The target is a CHAP domain-containing protein from Enterobacterales: MAWDKHKAVEYARIHAGNSSQKRCAHFVSEAIRHGGAHIHNTPHAKDMASNLYAAGFRPVFGEPREGDIAVIQPIAGHPSGHTSIYDGHGTWYSDFKQYSMYPGAAWRNARPAYQLYRQD

The starting binder is an antibody Fv: VH: QVQLQESGPGLVKPSETLSLTCTVSGFSVSSSVLSWIRQPPGKGLEWIGYIAPGGKTNFHSPLKSRVTISVDTSKNQFSLKLSSVTAADTAVYYCAKLGGDGDYYSAHYLSFAYWGQGTLVTVSS VL: DIQMTQSPSSLSASVGDRVTITCRASENLHVIVAWYQQKQGKAPKLLLYANDKLEDGVPSRFSGSGSGTDYTLTISSLQPEDFATYFCQHYYFRTFTFGQGTKLEIK

Backbone model:
């Protein structure tokens, strides 16, 4: 069943906080469910790939587009990794608003492995 | 229909840049995920890196600082440059295309369905 | 780094035998695996993709299975043309990694 990425992004925009509450995996999963895709919860962002596959998402290699989900591997001090949903216009939402896919200086310096997932 | 063919010098001197071109037909270089993969004689396969639509790249970490992959859409070609070569870079070099069509790739095509014939590059004085 | 460890590194078998080749990823990261056949002097040929899907034109005696860290390629009834080196390849987070290879010799 197709999903509504606009609803998912709108949910994320409305509900993202101002700072991390260390709940990005649950938050992004909830946004995906608001778009109509069925995804199971996982406690850690680094483990979301199988749940995204099961919900109908697939890896993409090109430029990010609205509704794309980033999954980013752990760095020192952040063992769960990170995840967010893209609005198509430069903003990424996890449990907080981000102005880049890598959510802060530690992430941008380390540039850990990542994958974008899409469902059209 | 889909075909890939490597070309370039077979001999490169140490410390110089290895440069190869892959000419493709049956698809557009600009709409595909395309890789370079090498195989030292008698050894296994090593993925070097890919280029994807929009010019997005990723590389095997140990090689990243020495590798450039680029496209020439007008000639329907993509290329490899590997700088500062040593004897360890002697290998058969393949270009390859991920399976599937168009701009969007699914998980079931995360594999190299189409390969060139390979070209041996020897790094020697 | 995620590594793929293939076993065995070589094996000999008779025509008609069932042969199993194993590939182990160094971490349980829900990878996607492909299998290739390479005859001497030739480019690799894709056999299986997405863990267990047969590439077009590949005989049904080839099958794949596995999840987590352990993946297998099985040839249910070995044929003379199956003499080759076999490679697994996994995909994880924009990175492709090949196993070391398994040389299969026909008795």
């Amino acid at each position: 069943m197709a999903w509504d990425k606009h609803k998912a992004v709108e949910y994320a925009r409305i509900h993202a906080g101002n700072s991390s509450q260390k709940r990005c995996a649950h938050f992004v999963s909830e946004a995906i469910r608001h778009g109509g895709a069925h995804i199971h919860n996982t406690p850690h962002a680094k483990d979301m790939a199988s749940n995204l596959y099961a919900a109908g998402f697939r890896p993409v290699f090109g430029e990010p587009r609205e509704g794309d989900i980033a999954v980013i591997q752990p760095i020192a001090g952040h063992p769960s990794g990170h995840t967010s949903i893209y609005d198509g216009h430069g903003t990424w939402y996890s449990d907080f608003k981000q102005y880049s896919m890598y959510p802060g200086a530690a992430w941008r310096n380390a540039r850990p492995a990542y994958q974008l997932y899409r469902q059209d | 229909q889909v075909q890939l063919q490597e070309s370039g010098p077979g001999l490169v001197k140490p410390s110089e840049t290895l440069s190869l071109t892959c000419t493709v037909s049956g698809f557009s270089v600009s709409s595909s995920v395309l890789s370079w993969i090498r195989q030292p004689p008698g050894k296994g396969l090593e993925w070097i890196g890919y280029i994807a639509p929009g010019g997005k790249t990723n590389f095997h970490s140990p090689l990243k600082s020495r590798v450039t992959i680029s496209v020439d859409t007008s000639k329907n070609q993509f290329s490899l440059k590997l700088s500062s070569v040593t004897a360890a870079d002697t290998a058969v070099y393949y270009c390859a295309k991920l399976g599937g069509d168009g701009d969007y790739y699914s998980a079931h095509y995360l594999s190299f369905a189409y390969w060139g014939q390979g070209t041996l590059v020897t790094v020697s004085s | 780094d995620i590594q793929m460890t293939q076993s065995p590194s070589s094996l000999s078998a008779s025509v008609g035998d069932r042969v199993t080749i194993t590939c182990r990823a160094s971490e349980n990261l829900h990878v996607i695996v492909a299998w290739y056949q390479q005859k001497q002097g030739k480019a690799p040929k894709l056999l299986l993709y997405a863990n267990d899907k047969l590439e077009d034109g590949v005989p049904s005696r080839f099958s794949g299975s596995g999840s987590g860290t352990d993946y297998t390629l099985t040839i249910s009834s070995l044929q003379p043309e199956d003499f080759a080196t076999y490679f697994c390849q996994h995909y994880y987070f924009r990175t492709f990694t090949f196993g070391q290879g398994t040389k299969l010799e026909i008795k």

The site combines target loops bearing Pro59, Phe61 and Glu63 with strand residues Val71, Tyr114 and Gln115 and their neighbours. Binder residues are marked HC (heavy chain) or LC (light chain) and numbered sequentially along each chain; unmarked residues belong to the target. At the outset, Phe61 is surrounded by HC Val33, HC Tyr50, HC Ala52, LC Tyr91 and side chains of CDR-H3, while CDR-L3 also lies against the strands.

Every structure and outcome here comes from computation, and none from measurement. Each variant is made from the best design so far, the incumbent, and judged against it.

The first variant, LC Phe93Trp in CDR-L3, ranks far worse than the starting design. The phenylalanine rests on Val71, Gln73, Ala113, Tyr114 and Gln115. Tryptophan reaches the same residues, but the binder shifts, bringing HC Tyr105 against Asp120 and HC Tyr109 against Pro59. The larger indole probably fits only by displacing the rest of the interface, and the added contacts do not compensate.

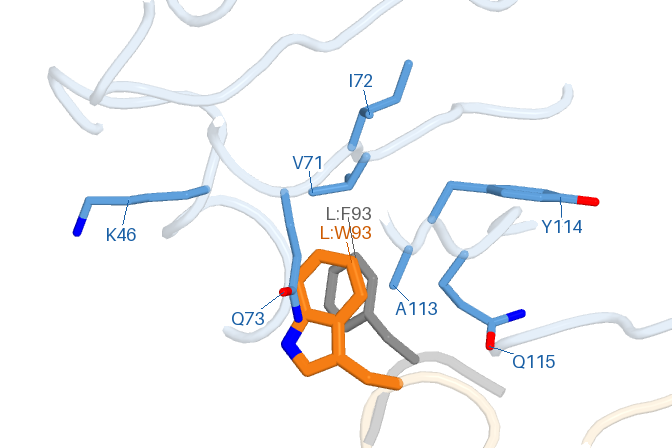
LC Phe93Trp is shown with the old side chain in gray, the new one in orange, and target residues including Val71, Gln73 and Tyr114 in blue. Here and below, any dashes link polar atoms that lie close in one sampled model; the description keeps to bonds found in a majority of the models.

Pairing HC Val33Leu in CDR-H1 with LC Phe93Gln gives a variant predicted to bind far more weakly. The original residues touch Phe61 and the strand patch, respectively. The variant cannot be placed reliably on the target, so its contacts are unknown, and this comparison does not separate the replacements.

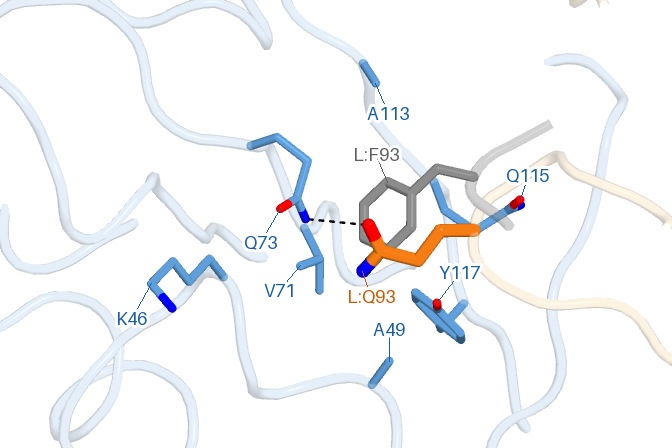
LC Phe93Gln is drawn with target Val71, Gln73, Ala113 and Gln115.

LC Phe93Gln alone also underperforms severely in silico, again without a dependable binding geometry. This replacement is therefore enough for a large loss, while the effect of HC Val33Leu remains open. A flexible, polar amide is presumably a poor substitute for a flat ring covering Val71 and Ala113.

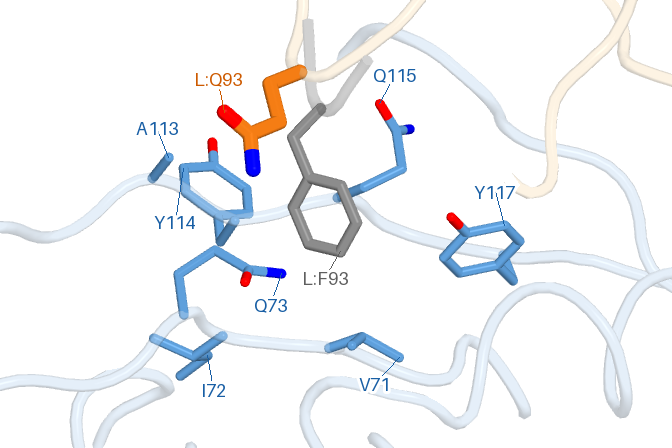
LC Phe93Gln appears beside target Val71, Ile72, Ala113 and Tyr114.

At the adjacent CDR-L3 position, LC Arg94Trp is expected to reduce affinity sharply. The arginine lies against Tyr114 and makes a backbone hydrogen bond to Gln115; with tryptophan, no trustworthy complex emerges. A rigid indole may not fit where a slender, charged side chain does, although there are no new contacts to confirm this.

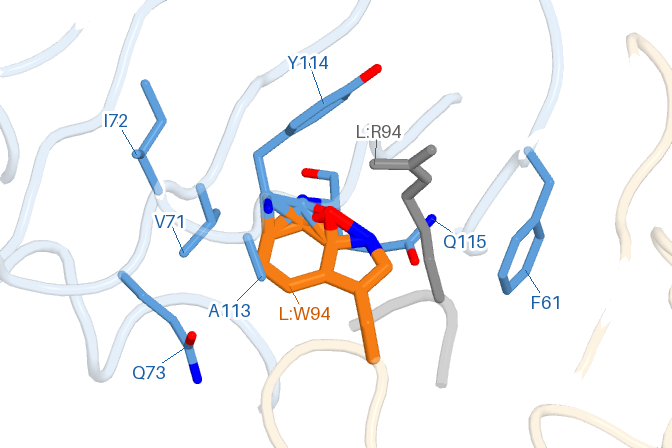
LC Arg94Trp is shown with target Phe61, Tyr114 and Gln115.

With LC Tyr91Leu, also in CDR-L3, the Fv is predicted to bind far more tightly, and this variant becomes the incumbent. Tyrosine touches Pro59 and Phe61 and hydrogen-bonds to Gln115. Leucine keeps the nonpolar contacts but gives up that bond, and the salt bridge from HC Lys56 to Glu63 disappears too. A smaller aliphatic group plausibly sits more comfortably against the proline and phenyl rings. An interfacial hydrogen bond can be worth little, because its partners must first shed water.

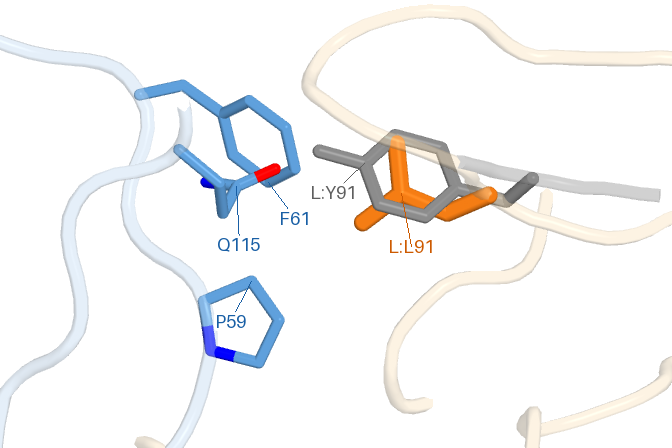
LC Tyr91Leu is drawn alongside target Pro59, Phe61 and Gln115.

On this new background, HC Leu98His in CDR-H3 together with LC Phe93Leu ranks far worse. The first puts a polar ring where leucine met Phe61, and the second removes the aromatic ring from the strand patch. Either could be costly, but the modelled complex is too uncertain to show what happens.

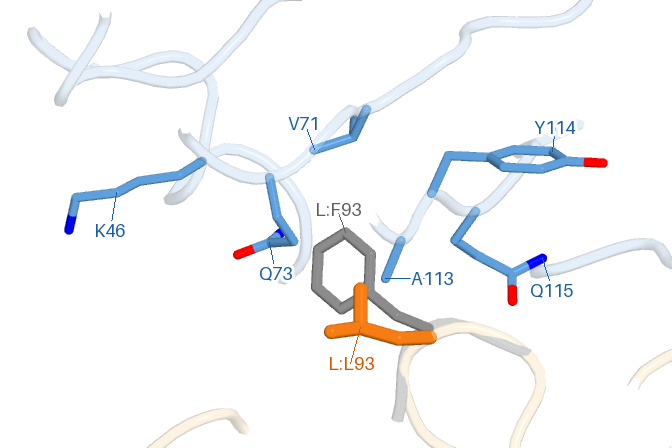
LC Phe93Leu appears with target Val71, Gln73, Ala113 and Tyr114.

Combining HC Leu110Ser in CDR-H3 with LC Tyr92Phe in CDR-L3 outperforms the incumbent in silico, and both replacements are carried forward with LC Tyr91Leu. Serine gives up the leucine's contacts with Pro59 and Phe61 and finds no lasting partner. Phenylalanine, lacking the hydroxyl, leans on Gln73 where tyrosine made a hydrogen bond. Elsewhere, HC Tyr109 gains Tyr53 while HC Tyr104 leaves Arg58 and Arg118. The benefit could come from a resettled CDR-H3, from the new packing on Gln73, or from both.

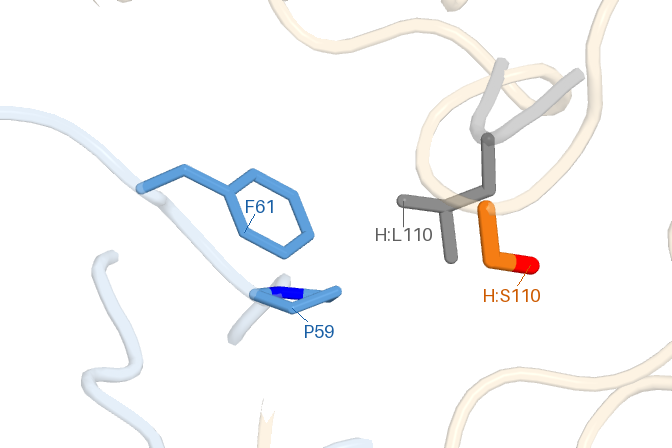
HC Leu110Ser is shown near target Pro59 and Phe61.

LC Ile32Leu in CDR-L1 leaves predicted affinity about the same and is not kept. Although the isoleucine touches Tyr53 in the starting design, it has no persistent target contact in the incumbent, and neither does leucine. Exchanging isomers at such a position would be expected to matter little.

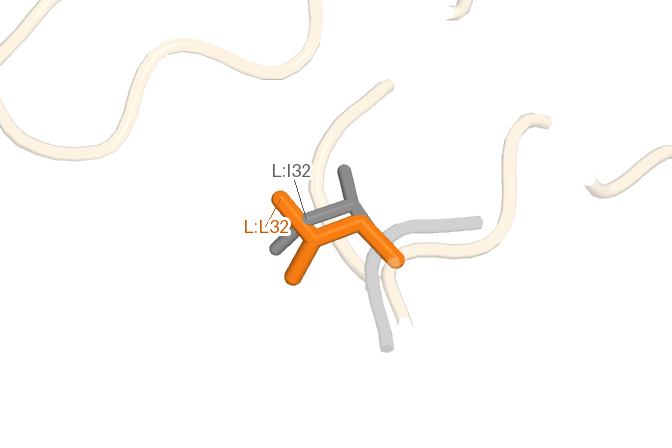
LC Ile32Leu is shown with no target residue near enough to draw.

Next along CDR-L1, LC Val33Leu ranks about level with the incumbent, which stays. Neither side chain engages the target steadily, and the antibody appears to accommodate the extra methylene group.

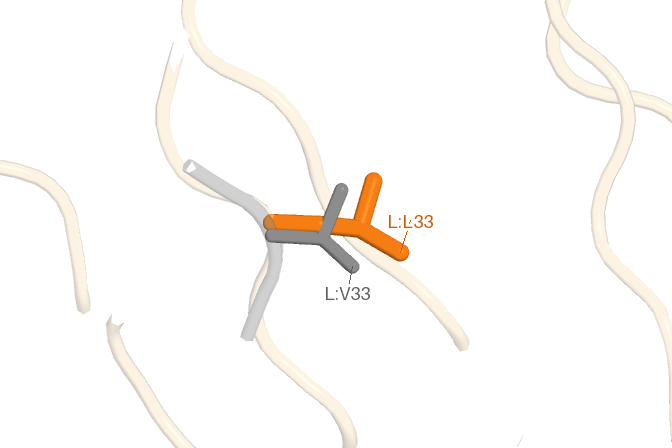
LC Val33Leu is drawn alone, with the target out of range.

The variant carrying HC Tyr50Gln in CDR-H2 and LC Phe92Met is predicted to bind much more weakly. Glutamine still touches Phe61, as tyrosine did, but methionine loses the contact with Gln73. HC Lys56 also leaves Gly62, LC Phe93 leaves Ile72, and LC Arg94 loses its hydrogen bond to the Tyr114 backbone, although HC Tyr104 regains Arg118. Trading rigid rings for flexible chains may loosen the surrounding interface, but the share of each replacement is unknown.

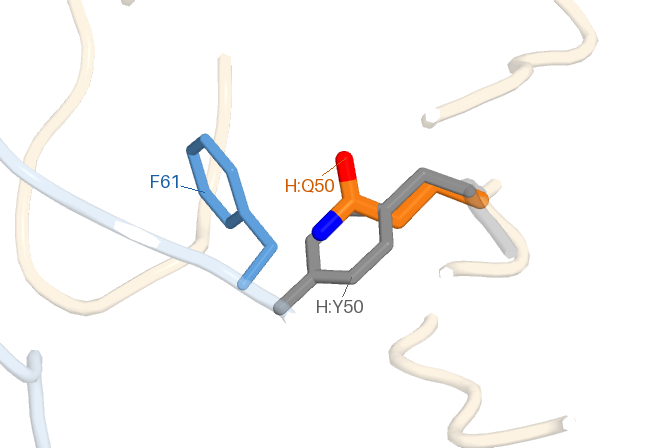
HC Tyr50Gln appears beside target Phe61.

HC Lys56Gln in CDR-H2 with HC Asp103Gly in CDR-H3 performs much like the incumbent in silico, and neither is adopted. In the incumbent, the lysine again forms its salt bridge with Glu63, and the aspartate pairs with Arg65 and Arg118. These ionic links all vanish. Glycine makes no stable contact, but glutamine hydrogen-bonds to the Gly62 backbone and to Tyr114, and LC Arg94 gains Phe61. Either the new contacts offset the loss or the salt bridges contribute little, as is common when water competes for the charges.

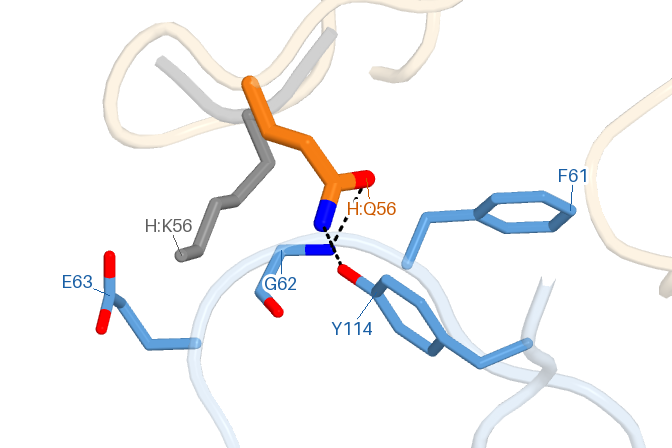
HC Lys56Gln is drawn with target Phe61, Gly62, Glu63 and Tyr114.

Introducing HC Ala52Leu in CDR-H2 along with LC Phe93Leu is expected to reduce affinity greatly. HC Leu52 still meets Phe61, as alanine did. LC Leu93, however, retains only Gln73, whereas the ring also covered Val71, Ile72, Ala113 and Tyr114. HC Lys56 loses its packing against Gly62 and Glu63, and HC Tyr109 leaves Tyr53; new contacts from LC Ile32 to Pro59 and LC Arg94 to Phe61 do not make up the difference. The uncovered strand patch is a likely cause, though crowding beside Phe61 may contribute.

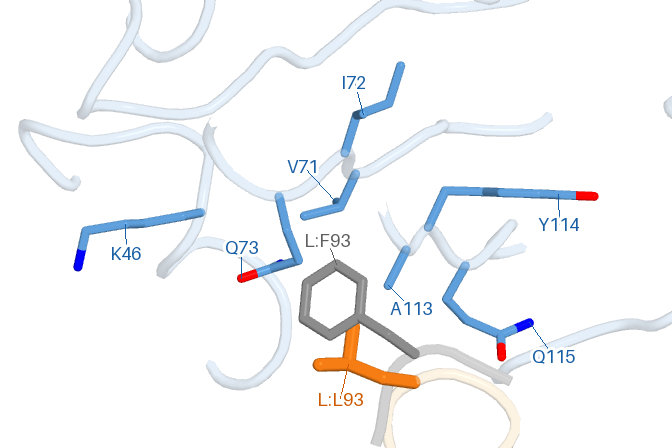
LC Phe93Leu is shown with target Val71, Ile72, Gln73, Ala113 and Tyr114.

HC Ala52Phe with HC Asp103Gln ranks far worse than the incumbent. A bulky ring replaces the methyl group next to Phe61, and a neutral amide replaces the charge facing Arg65 and Arg118. No reliable arrangement of the complex is found. Because losing that charge is tolerated in the variant containing HC Asp103Gly, crowding by HC Phe52 is the likelier explanation, though it is not tested alone.

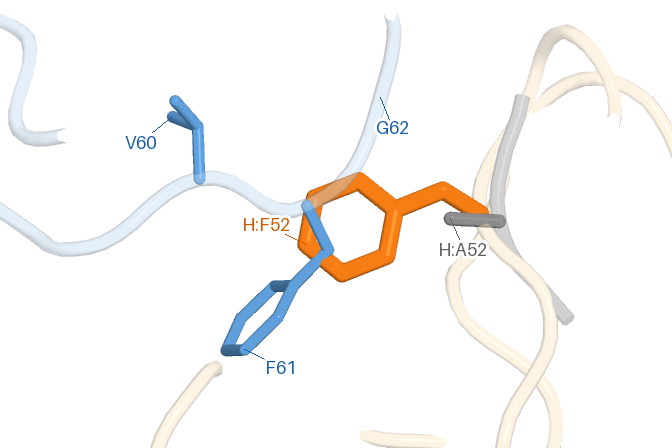
HC Ala52Phe, laid onto the earlier design's pose, is drawn with target Val60, Phe61 and Gly62.

With HC Gly54Ser in CDR-H2 and LC Phe93His, the Fv underperforms the incumbent in silico by a wide margin. The glycine only grazes Glu63, whereas the phenylalanine covers Val71, Ile72, Gln73, Ala113 and Tyr114. The variant's position on the target is too doubtful for new contacts to be assigned. Histidine's smaller, more polar ring probably suits the strand patch poorly, although a cost from restricting the backbone at HC 54 cannot be excluded.

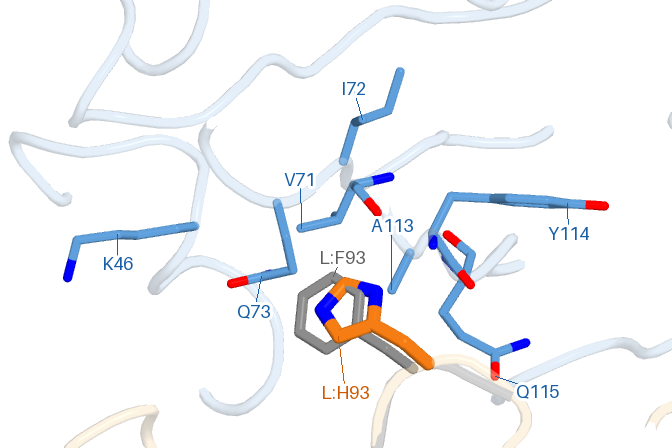
LC Phe93His appears with target Val71, Ile72, Gln73, Ala113 and Tyr114.

The best design overall carries LC Tyr91Leu, LC Tyr92Phe and HC Leu110Ser. It ranks far better than the start, and its interface is modelled with confidence.

Its sequence is: VH: QVQLQESGPGLVKPSETLSLTCTVSGFSVSSSVLSWIRQPPGKGLEWIGYIAPGGKTNFHSPLKSRVTISVDTSKNQFSLKLSSVTAADTAVYYCAKLGGDGDYYSAHYSSFAYWGQGTLVTVSS VL: DIQMTQSPSSLSASVGDRVTITCRASENLHVIVAWYQQKQGKAPKLLLYANDKLEDGVPSRFSGSGSGTDYTLTISSLQPEDFATYFCQHLFFRTFTFGQGTKLEIK

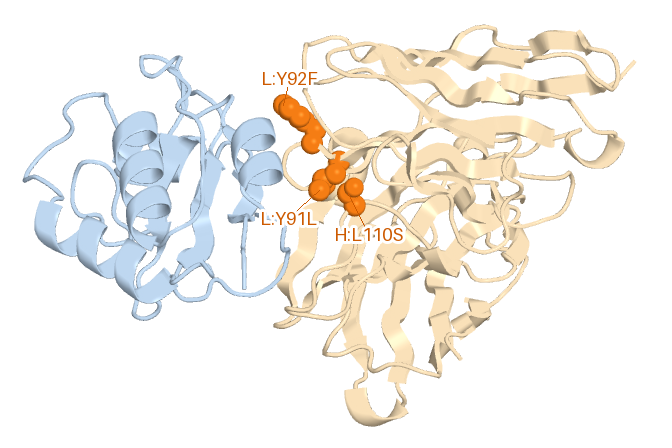
The whole final complex is shown with the target in pale blue, the binder in pale orange and the side chains that differ from the start as orange spheres.

For this target, the predictions favor a binder that encloses Phe61 and covers the neighbouring strand patch. Around Phe61 they favor a largely nonpolar lining: HC Val33, HC Tyr50, HC Ala52, HC Leu98, LC Phe96 and, most clearly, leucine over tyrosine at LC 91. On the strands they favor phenylalanine at LC 93, with LC Arg94 beside it bonding to Tyr114 and Gln115. LC Phe92 against Gln73 and a small serine at HC 110 are favored as a pair, with HC Tyr105 and HC Tyr109 extending the interface toward Arg118 and Tyr53.

Conservative replacements at LC 32 and LC 33 appear neutral, and the salt bridges of HC Lys56 and HC Asp103 appear exchangeable for other contacts. The predictions argue most directly against a larger or polar side chain at LC 93 and tryptophan at LC 94. On the weaker evidence of paired replacements, they also disfavor leucine or histidine at LC 93, methionine at LC 92, bulk at HC 52 and more polar residues in the lining around Phe61.